The target is a bacterial peptidase C39-like domain-containing protein.

Target sequence: MDESVWHGIPEERFRLYRQWVTPYGYLCGTYAAAVFLAYYQDHIDESIIPKAFRKKNQRDLTAVTEFLRMVIQPHGMPTIAWQVAHGLSRYFDHFQLPYRGRATIVGGWQRACKRIDQGKPVIIGILKPLGSTYGNHWVVAYAYQETASGERFFKVHDNWGNYRKVIPASWVNGTVSLP

Starting minibinder sequence: MSEEEKIIKDLSPEIIEMAMIFLLFIEDNERFKKAFKKKGDEFILKLGFGVTEEQAKALKKYLEENKNNPKVQEIIKKYEKLKPEMEEIIEPED

Predicted starting complex, target first:
């Protein structure tokens, strides 16, 4: 049997965001992006969210989430990975930050693992036809595991109150991350 | 009424749109077309969007043969507006 270990960010770092729950399914991409940026602010680059919108380690993500909604989904769901990446790039342009969103068009296991190995979370899109029990949904992946038999998993903050949900990587349609 | 429409009728409009944008993108972009050619785009459509191989073949044929259809034209117009940003943002899986 596999002796696989989890690679990536310790789940305890995502406990702070456990109560950042999307009120409606169609907003899940925006809420995933908010948690994604909050993690960056708290652990990678404090300047990624202006202090007027959120201070480091505050639980409340309301202000940044409201702004992100305007750039990520001005026209509602569904959102493909490039739309979320584009919305993040518009956010970065507005605040003159030196980041660009990147997306995979399909899949993205190797890209996601590379980012996670660098200590970076990844936004992932999961689809009902691929097996997702959430239906079509956006979540934040921060750790991964591959078993000896080749089965692949992500540990995610699910935007529904579970900050450490394990999901099969086969559910993933696309990924969003920062180089 | 077409054979292709009958095969893809059970797919949601969102999945059809996503798959067709993928097909349009890889056709326009040789680096991505080459990256997916080894495994075949029908296999990748299955893994990326959860369609069957029969549905993937039908999506490709329907897109190629029905470019005058208003729903296909809507998808093509959406793709054309997005294309410059997609080329900058989208990374091949390697």
């Amino acid at each position: 049997m596999d002796e696989s270990v989890w690679h990536g960010i310790p789940e305890e770092r995502f406990r702070l965001y456990r109560q950042w729950v999307t009120p409606y399914g169609y907003l899940c991409g925006t809420y995933a992006a908010a948690v994604f940026l909050a993690y960056y602010q708290d652990h990678i680059d404090e300047s990624i969210i202006p202090k007027a919108f959120r201070k480091k380690n505050q639980r409340d993500l309301t202000a940044v989430t409201e702004f992100l909604r305007m750039v990520i989904q001005p026209h509602g769901m569904p959102t493909i990975a490039w739309q979320v990446a584009h919305g993040l790039s518009r956010y970065f342009d507005h605040f003159q930050l030196p980041y660009r969103g990147r997306a995979t068009i399909v899949g993205g296991w190797q890209r996601a693992c590379k980012r996670i190995d660098q200590g970076k979370p990844v936004i992932i899109g999961i689809l009902k036809p691929l097996g997702s029990t959430y239906g079509n949904h956006w979540v934040v992946a921060y750790a991964y595991q591959e078993t000896a038999s080749g089965e692949r998993f992500f540990k995610v903050h699910d935007n529904w109150g579970n900050y450490r949900k394990v999901i099969p990587a086969s559910w993933v349609n696309g990924t969003v991350s920062l180089p | 009424m077409s054979e292709e429409e009958k095969i893809i009728k059970d797919l949601s409009p969102e999945i059809i749109e996503m798959a067709m944008i993928f097909l349009l993108f890889i056709e326009d972009n040789e680096r991505f077309k080459k990256a997916f050619k080894k495994k075949g785009d029908e296999f990748i459509l299955k893994l990326g969007f959860g369609v069957t191989e029969e549905q993937a073949k039908a999506l490709k044929k329907y897109l190629e043969e029905n470019k005058n259809n208003p729903k296909v034209q809507e998808i093509i117009k959406k793709y054309e507006k997005l294309k410059p940003e997609m080329e900058e943002i989208i990374e091949p899986e390697d």

Nothing here was measured in a lab: every structure and outcome comes from a structure prediction model.

## Round 1: Glu93→Thr

Is Glu93→Thr in the binder harmful or helpful to the complex? Neither; the prediction is roughly neutral.

Glu93, in the binder's tail loop, hydrogen-bonds to the backbone of target Gly108 and Gln110. The shorter threonine gives that up and only grazes target Ile105, Val106 and Gly107. Those bonds seem dispensable, and the starting design stays.

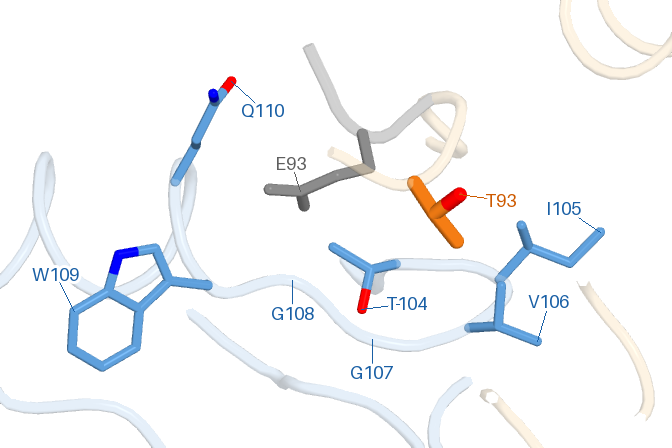
Glu93→Thr near target Ile105, Val106, Gly108 and Gln110, with the old side chain in gray, the new one in orange and target residues in blue. Each close-up shows one of several predicted models, with close polar atoms joined by dashes; the text follows the consensus of the predictions, so the two can differ.

## Round 2: Leu82→Ile

How does predicted affinity change with Leu82→Ile? It holds steady.

The binder's Leu82, in helix 6, rests against the target's Trp82, and isoleucine does the same. The two are equally large and similarly greasy, so either plausibly suits the tryptophan ring. Binder Glu88 also gains a salt bridge to target Arg100, with no net benefit. Leucine stays.

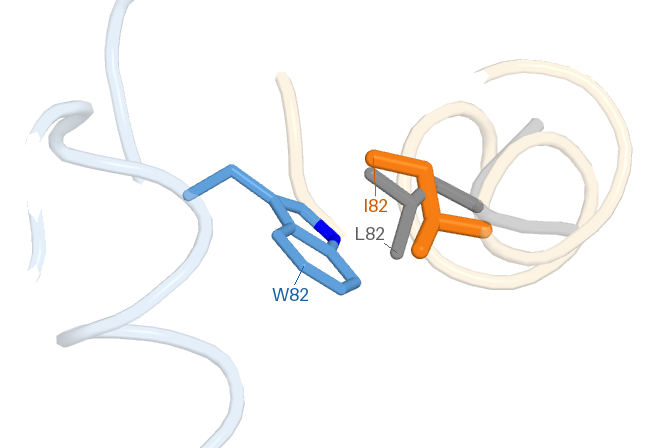
Leu82→Ile beside target Trp82.

## Round 3: Glu93→His

Would I regret ordering Glu93→His? Probably; predicted binding gets worse.

Glutamate's hydrogen bonds to the target backbone disappear, and the model cannot place the histidine with any certainty. Threonine lost the same bonds harmlessly, so the trouble may be fitting a bulky ring beside this target loop. The swap is dropped.

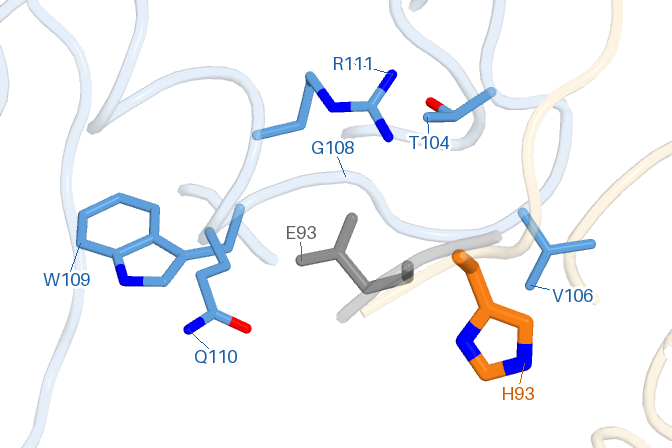
Glu93→His near target Gly108, Gln110 and Arg111.

## Round 4: Leu82→Asn

Is Leu82→Asn deleterious to binding? Yes, according to the prediction.

Asparagine still touches target Trp82, but the binder shifts. Its Ile15, Met18 and Phe22 lose contact with target Pro129, Leu127 and Val106, respectively, and new contacts with target Met77, Ile80 and Leu130 don't make up for it. With leucine and isoleucine on a par, this spot appears to prefer a nonpolar side chain to a polar amide. Leucine stays.

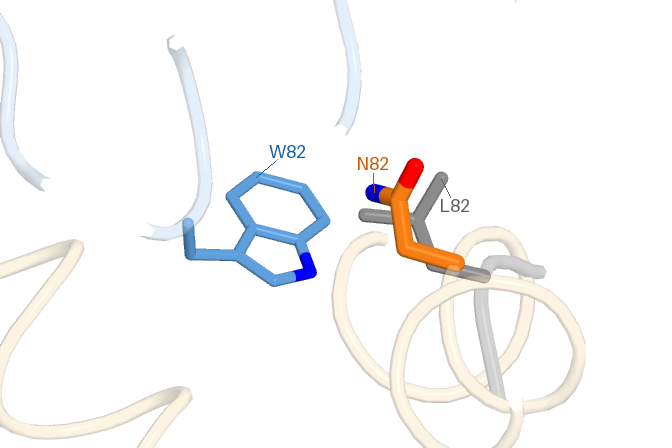
Leu82→Asn beside target Trp82, with the old binder laid onto the new pose.

## Round 5: Gly48→Leu

Does Gly48→Leu help or harm the complex? It is predicted to harm it.

Gly48, in binder helix 4, makes a backbone hydrogen bond to target Asn173. Leucine keeps it and adds packing against target Ile80, Ile105 and Val106. Yet despite further gains nearby, binder helix 2 loses the same contacts as in round 4. A side chain wedged in here may disturb how the rest of the binder sits, so glycine is kept.

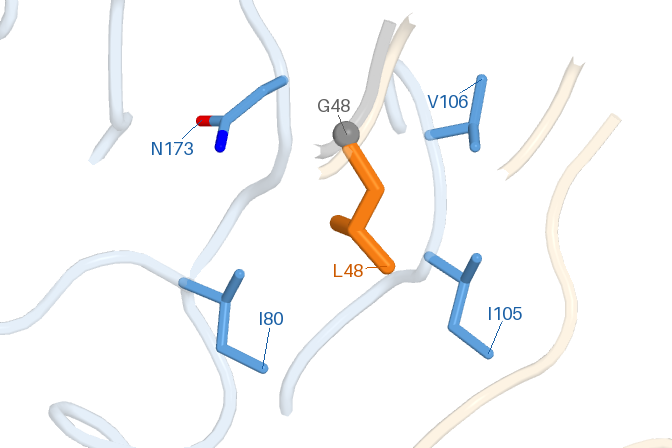
Gly48→Leu among target Ile80, Ile105, Val106 and Asn173, with the old binder laid onto the new pose.

## Round 6: Lys78→Pro

What does Lys78→Pro do to predicted affinity? It rises.

Lys78, in binder helix 6, only brushes target Gln83, and proline makes no consistent contact at all. Elsewhere, binder Phe32 settles against target Ile105, and the salt bridge from binder Glu88 to target Arg100 appears, though it also did in rounds 2 and 5 without an improvement. Proline restricts the backbone and might adjust how the helix sits, but the contacts don't establish a cause. This becomes the best design so far.

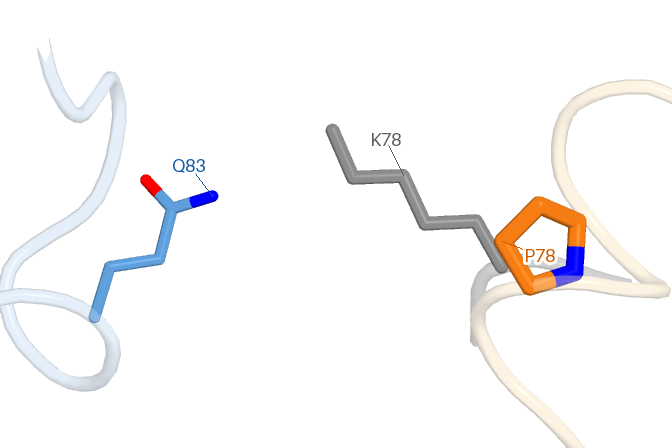
Lys78→Pro near target Gln83.

## Round 7: Leu47→Arg

Is Leu47→Arg an order I'd regret? No, it improves predicted binding.

Leu47, in binder helix 4, hardly reaches target Leu130. Arginine lies against it and hydrogen-bonds to the backbone of target Ser170. A long side chain with a charged tip may suit a spot offering both greasy and polar partners.

The binder also shifts, rearranging helix 2: Ile15 trades target Pro129 for Thr79, Met18 moves from Thr79 to Trp82, and Phe22 picks up Ile80. The gain may therefore not be purely local. Arg47 joins Pro78 in the best design so far.

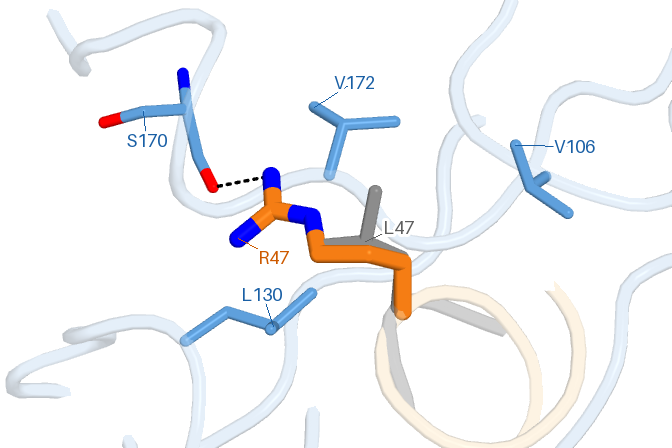
Leu47→Arg near target Leu130 and Ser170, with the old binder laid onto the new pose.

## Round 8: Ile90→Leu

Is Ile90→Leu bad for binding? No, the model finds it advantageous.

Ile90, in the loop after binder helix 6, sits against target Trp82 and Ile105. Leucine keeps both and reaches Ala103 too, while binder Phe32 regains contact with target Ile105. Leucine branches one carbon farther from the backbone, which probably fits this hydrophobic patch better. The best design so far now carries Leu47→Arg + Lys78→Pro + Ile90→Leu.

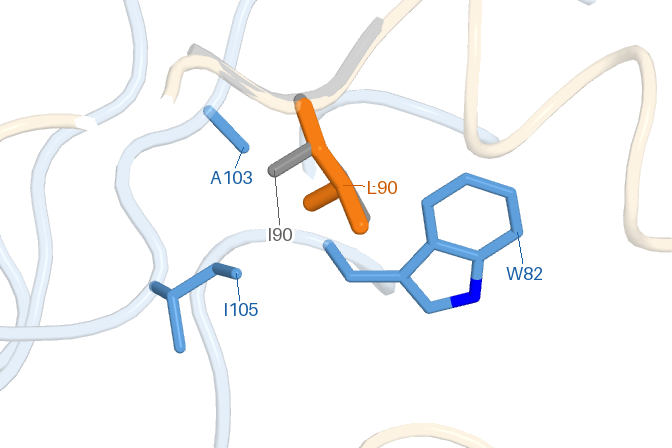
Ile90→Leu beside target Trp82, Ala103 and Ile105.

## Round 9: Phe22→Val

Is Phe22→Val helpful or harmful? Neither; it is modelled as about neutral.

Phe22, in binder helix 2, lies against target Ile80, Trp82 and Ile105, whereas the smaller valine just skims the isoleucines. Binder Ile15 loses target Thr79, and binder Phe36 replaces Ile44 against target Val106. The contacts don't explain why so much lost packing costs so little. Phenylalanine stays.

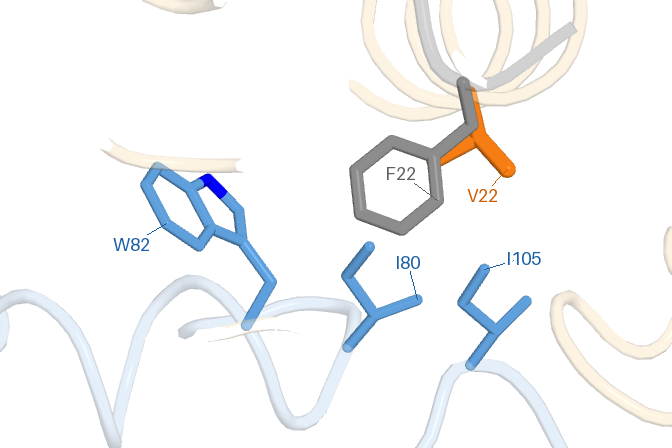
Phe22→Val near target Ile80, Trp82 and Ile105.

## Round 10: Arg47→Lys

Where does predicted affinity go with Arg47→Lys? It stays about level.

Lysine loses arginine's hydrogen bond to target Ser170 and only lightly touches target Val106, Leu127, Leu130 and Asn173. That bond is thus unlikely to be the whole story of round 7. What arginine and lysine share, length and positive charge, may matter more. Arg47 remains.

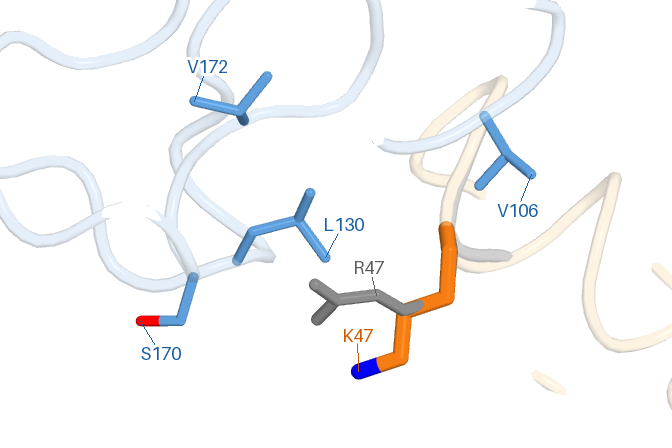
Arg47→Lys near target Val106, Leu130 and Ser170.

## Round 11: Phe43→Met

Would I be sorry to have ordered Phe43→Met? Probably; binding is expected to weaken.

In the best design so far, Phe43 of helix 4 presses on target Val106. Methionine finds no lasting contact. Binder Phe36 reaches Val106 and binder Glu91 adds a backbone bond to target Ile105, but binder Arg47 and Glu85 lose their links to target Ser170 and Arg90. A rigid ring seems to hold this surface better than a flexible chain. The swap is dropped.

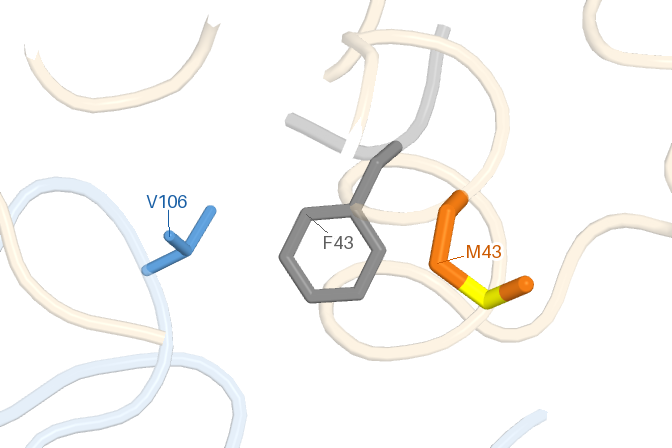
Phe43→Met near target Val106.

## Round 12: Gly48→His

Is Gly48→His deleterious? Yes, and the predicted loss is large.

Histidine keeps the backbone bond to target Asn173, and it both touches target Ile105 and hydrogen-bonds to its backbone. Meanwhile, binder Ile26 comes off Ile105, Phe43 comes off target Val106, and Glu85 loses its salt bridge to target Arg90. As with leucine, local gains come with losses elsewhere, suggesting too little room for a bulky side chain. Glycine stays.

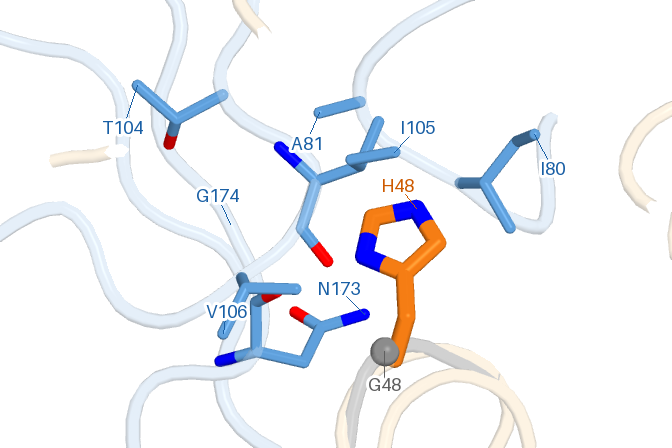
Gly48→His among target Ile80, Ile105, Val106 and Asn173.

## Round 13: Glu85→Phe

Does Glu85→Phe harm or help the complex? The prediction is that it harms it badly.

Glu85, in binder helix 6, hydrogen-bonds to target His86 and forms a salt bridge with Arg90. Phenylalanine merely leans on His86. Binder Arg47 and Phe49 gain contacts, but Phe22 loses target Ile80, and Ile26 and Phe32 lose Ile105. A large hydrophobic ring may sit poorly at this polar spot and unsettle the packing beyond it. Glutamate is kept.

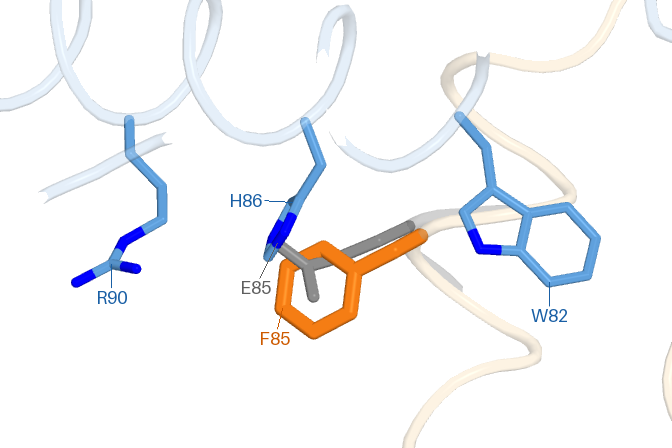
Glu85→Phe near target Trp82, His86 and Arg90.

## Round 14: Phe36→His

How does predicted affinity respond to Phe36→His? It falls sharply.

Phe36, in binder helix 3, is one of several side chains around target Ile105. Histidine makes no stable contact with the target. Binder Met18 and Phe22 also lose target Trp82, and Phe22 loses Ile80, despite small additions from binder Arg47 and Leu82. A polar ring is probably a poor substitute within this hydrophobic cluster, so Phe36 stays.

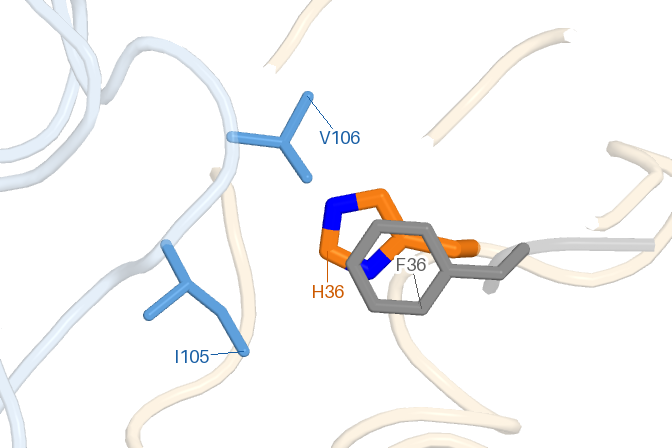
Phe36→His near target Ile105 and Val106.

## Round 15: Glu85→Lys

Would I regret putting Glu85→Lys on an order? Not really; predicted binding is about unchanged.

Reversing the charge removes the bonds to target His86 and Arg90, and lysine lies along target Trp82 and His86 instead. The salt bridge looks optional, then. Phenylalanine's large cost more likely came from its rigid, greasy bulk, since both flexible, charged residues are tolerated. Glu85 remains.

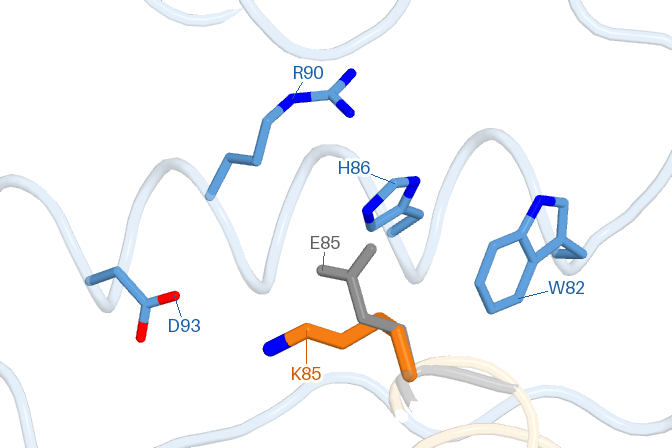
Glu85→Lys near target Trp82, His86, Arg90 and Asp93.

## Round 16: Glu93→Tyr

Is Glu93→Tyr detrimental to binding? Yes, it is predicted to be.

In the best design so far, Glu93 hydrogen-bonds to the backbone of target Gln110 and Arg111. Tyrosine trades those bonds for contact with target Val106 and Gly107. Together with the threonine and histidine results, this suggests that the tail position dislikes aromatic rings more than it needs glutamate. The swap is dropped.

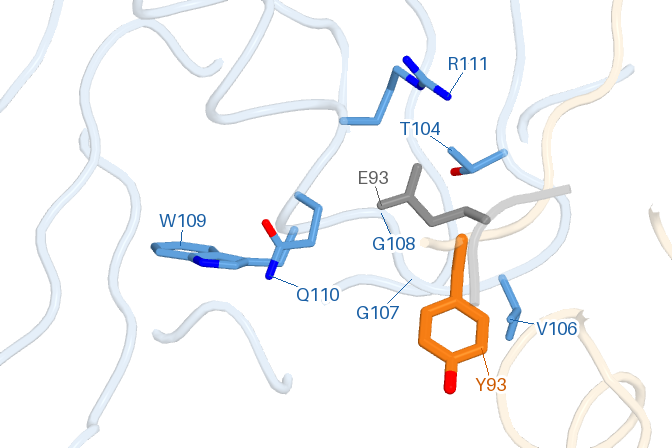
Glu93→Tyr near target Val106, Gly107, Gln110 and Arg111.

## What this target wants

The best design overall carries Leu47→Arg + Lys78→Pro + Ile90→Leu. It is predicted to be far better than the start, and its interface is modelled with confidence.

Final sequence: MSEEEKIIKDLSPEIIEMAMIFLLFIEDNERFKKAFKKKGDEFILKRGFGVTEEQAKALKKYLEENKNNPKVQEIIKPYEKLKPEMEEILEPED

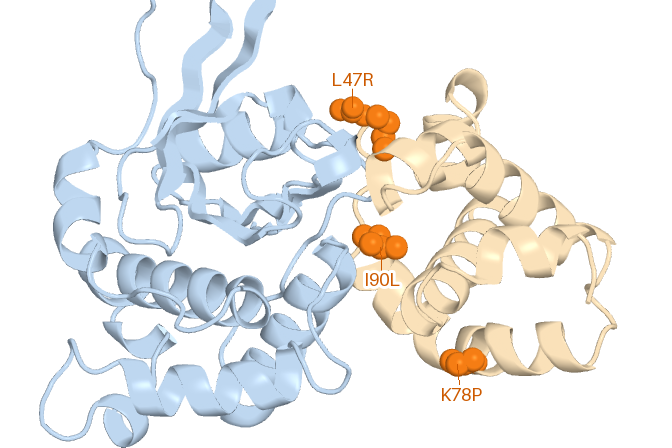
The whole final complex, with the target in pale blue, the binder in pale orange and the side chains that differ from the start as orange spheres.

The predictions favor hydrophobic cover for the target's Ile80, Trp82, Ile105 and Val106. In the binder, that means phenylalanine at 36 and 43 and leucine at 90, supported by Met18, Ile26, Phe32, Ile44, Phe49 and Met86. Position 22 tolerates valine as well as phenylalanine, and 82 takes leucine or isoleucine. Binder Ile89 and Glu91 make backbone hydrogen bonds with target Ala103, and Glu88 and Glu91 pair with target arginines, though none of these three was varied.

The predictions also favor glycine at binder position 48, against target Asn173, a long, positive side chain at 47 and proline at 78. Position 85 accepts a flexible side chain of either charge, and 93 accepts glutamate or threonine.

They count against bulk at 48, aromatic rings at 85 and 93, polar replacements at 36 and 82, and methionine at 43. Above all, they favor preserving the fit of the whole hydrophobic patch over adding contacts at a single position.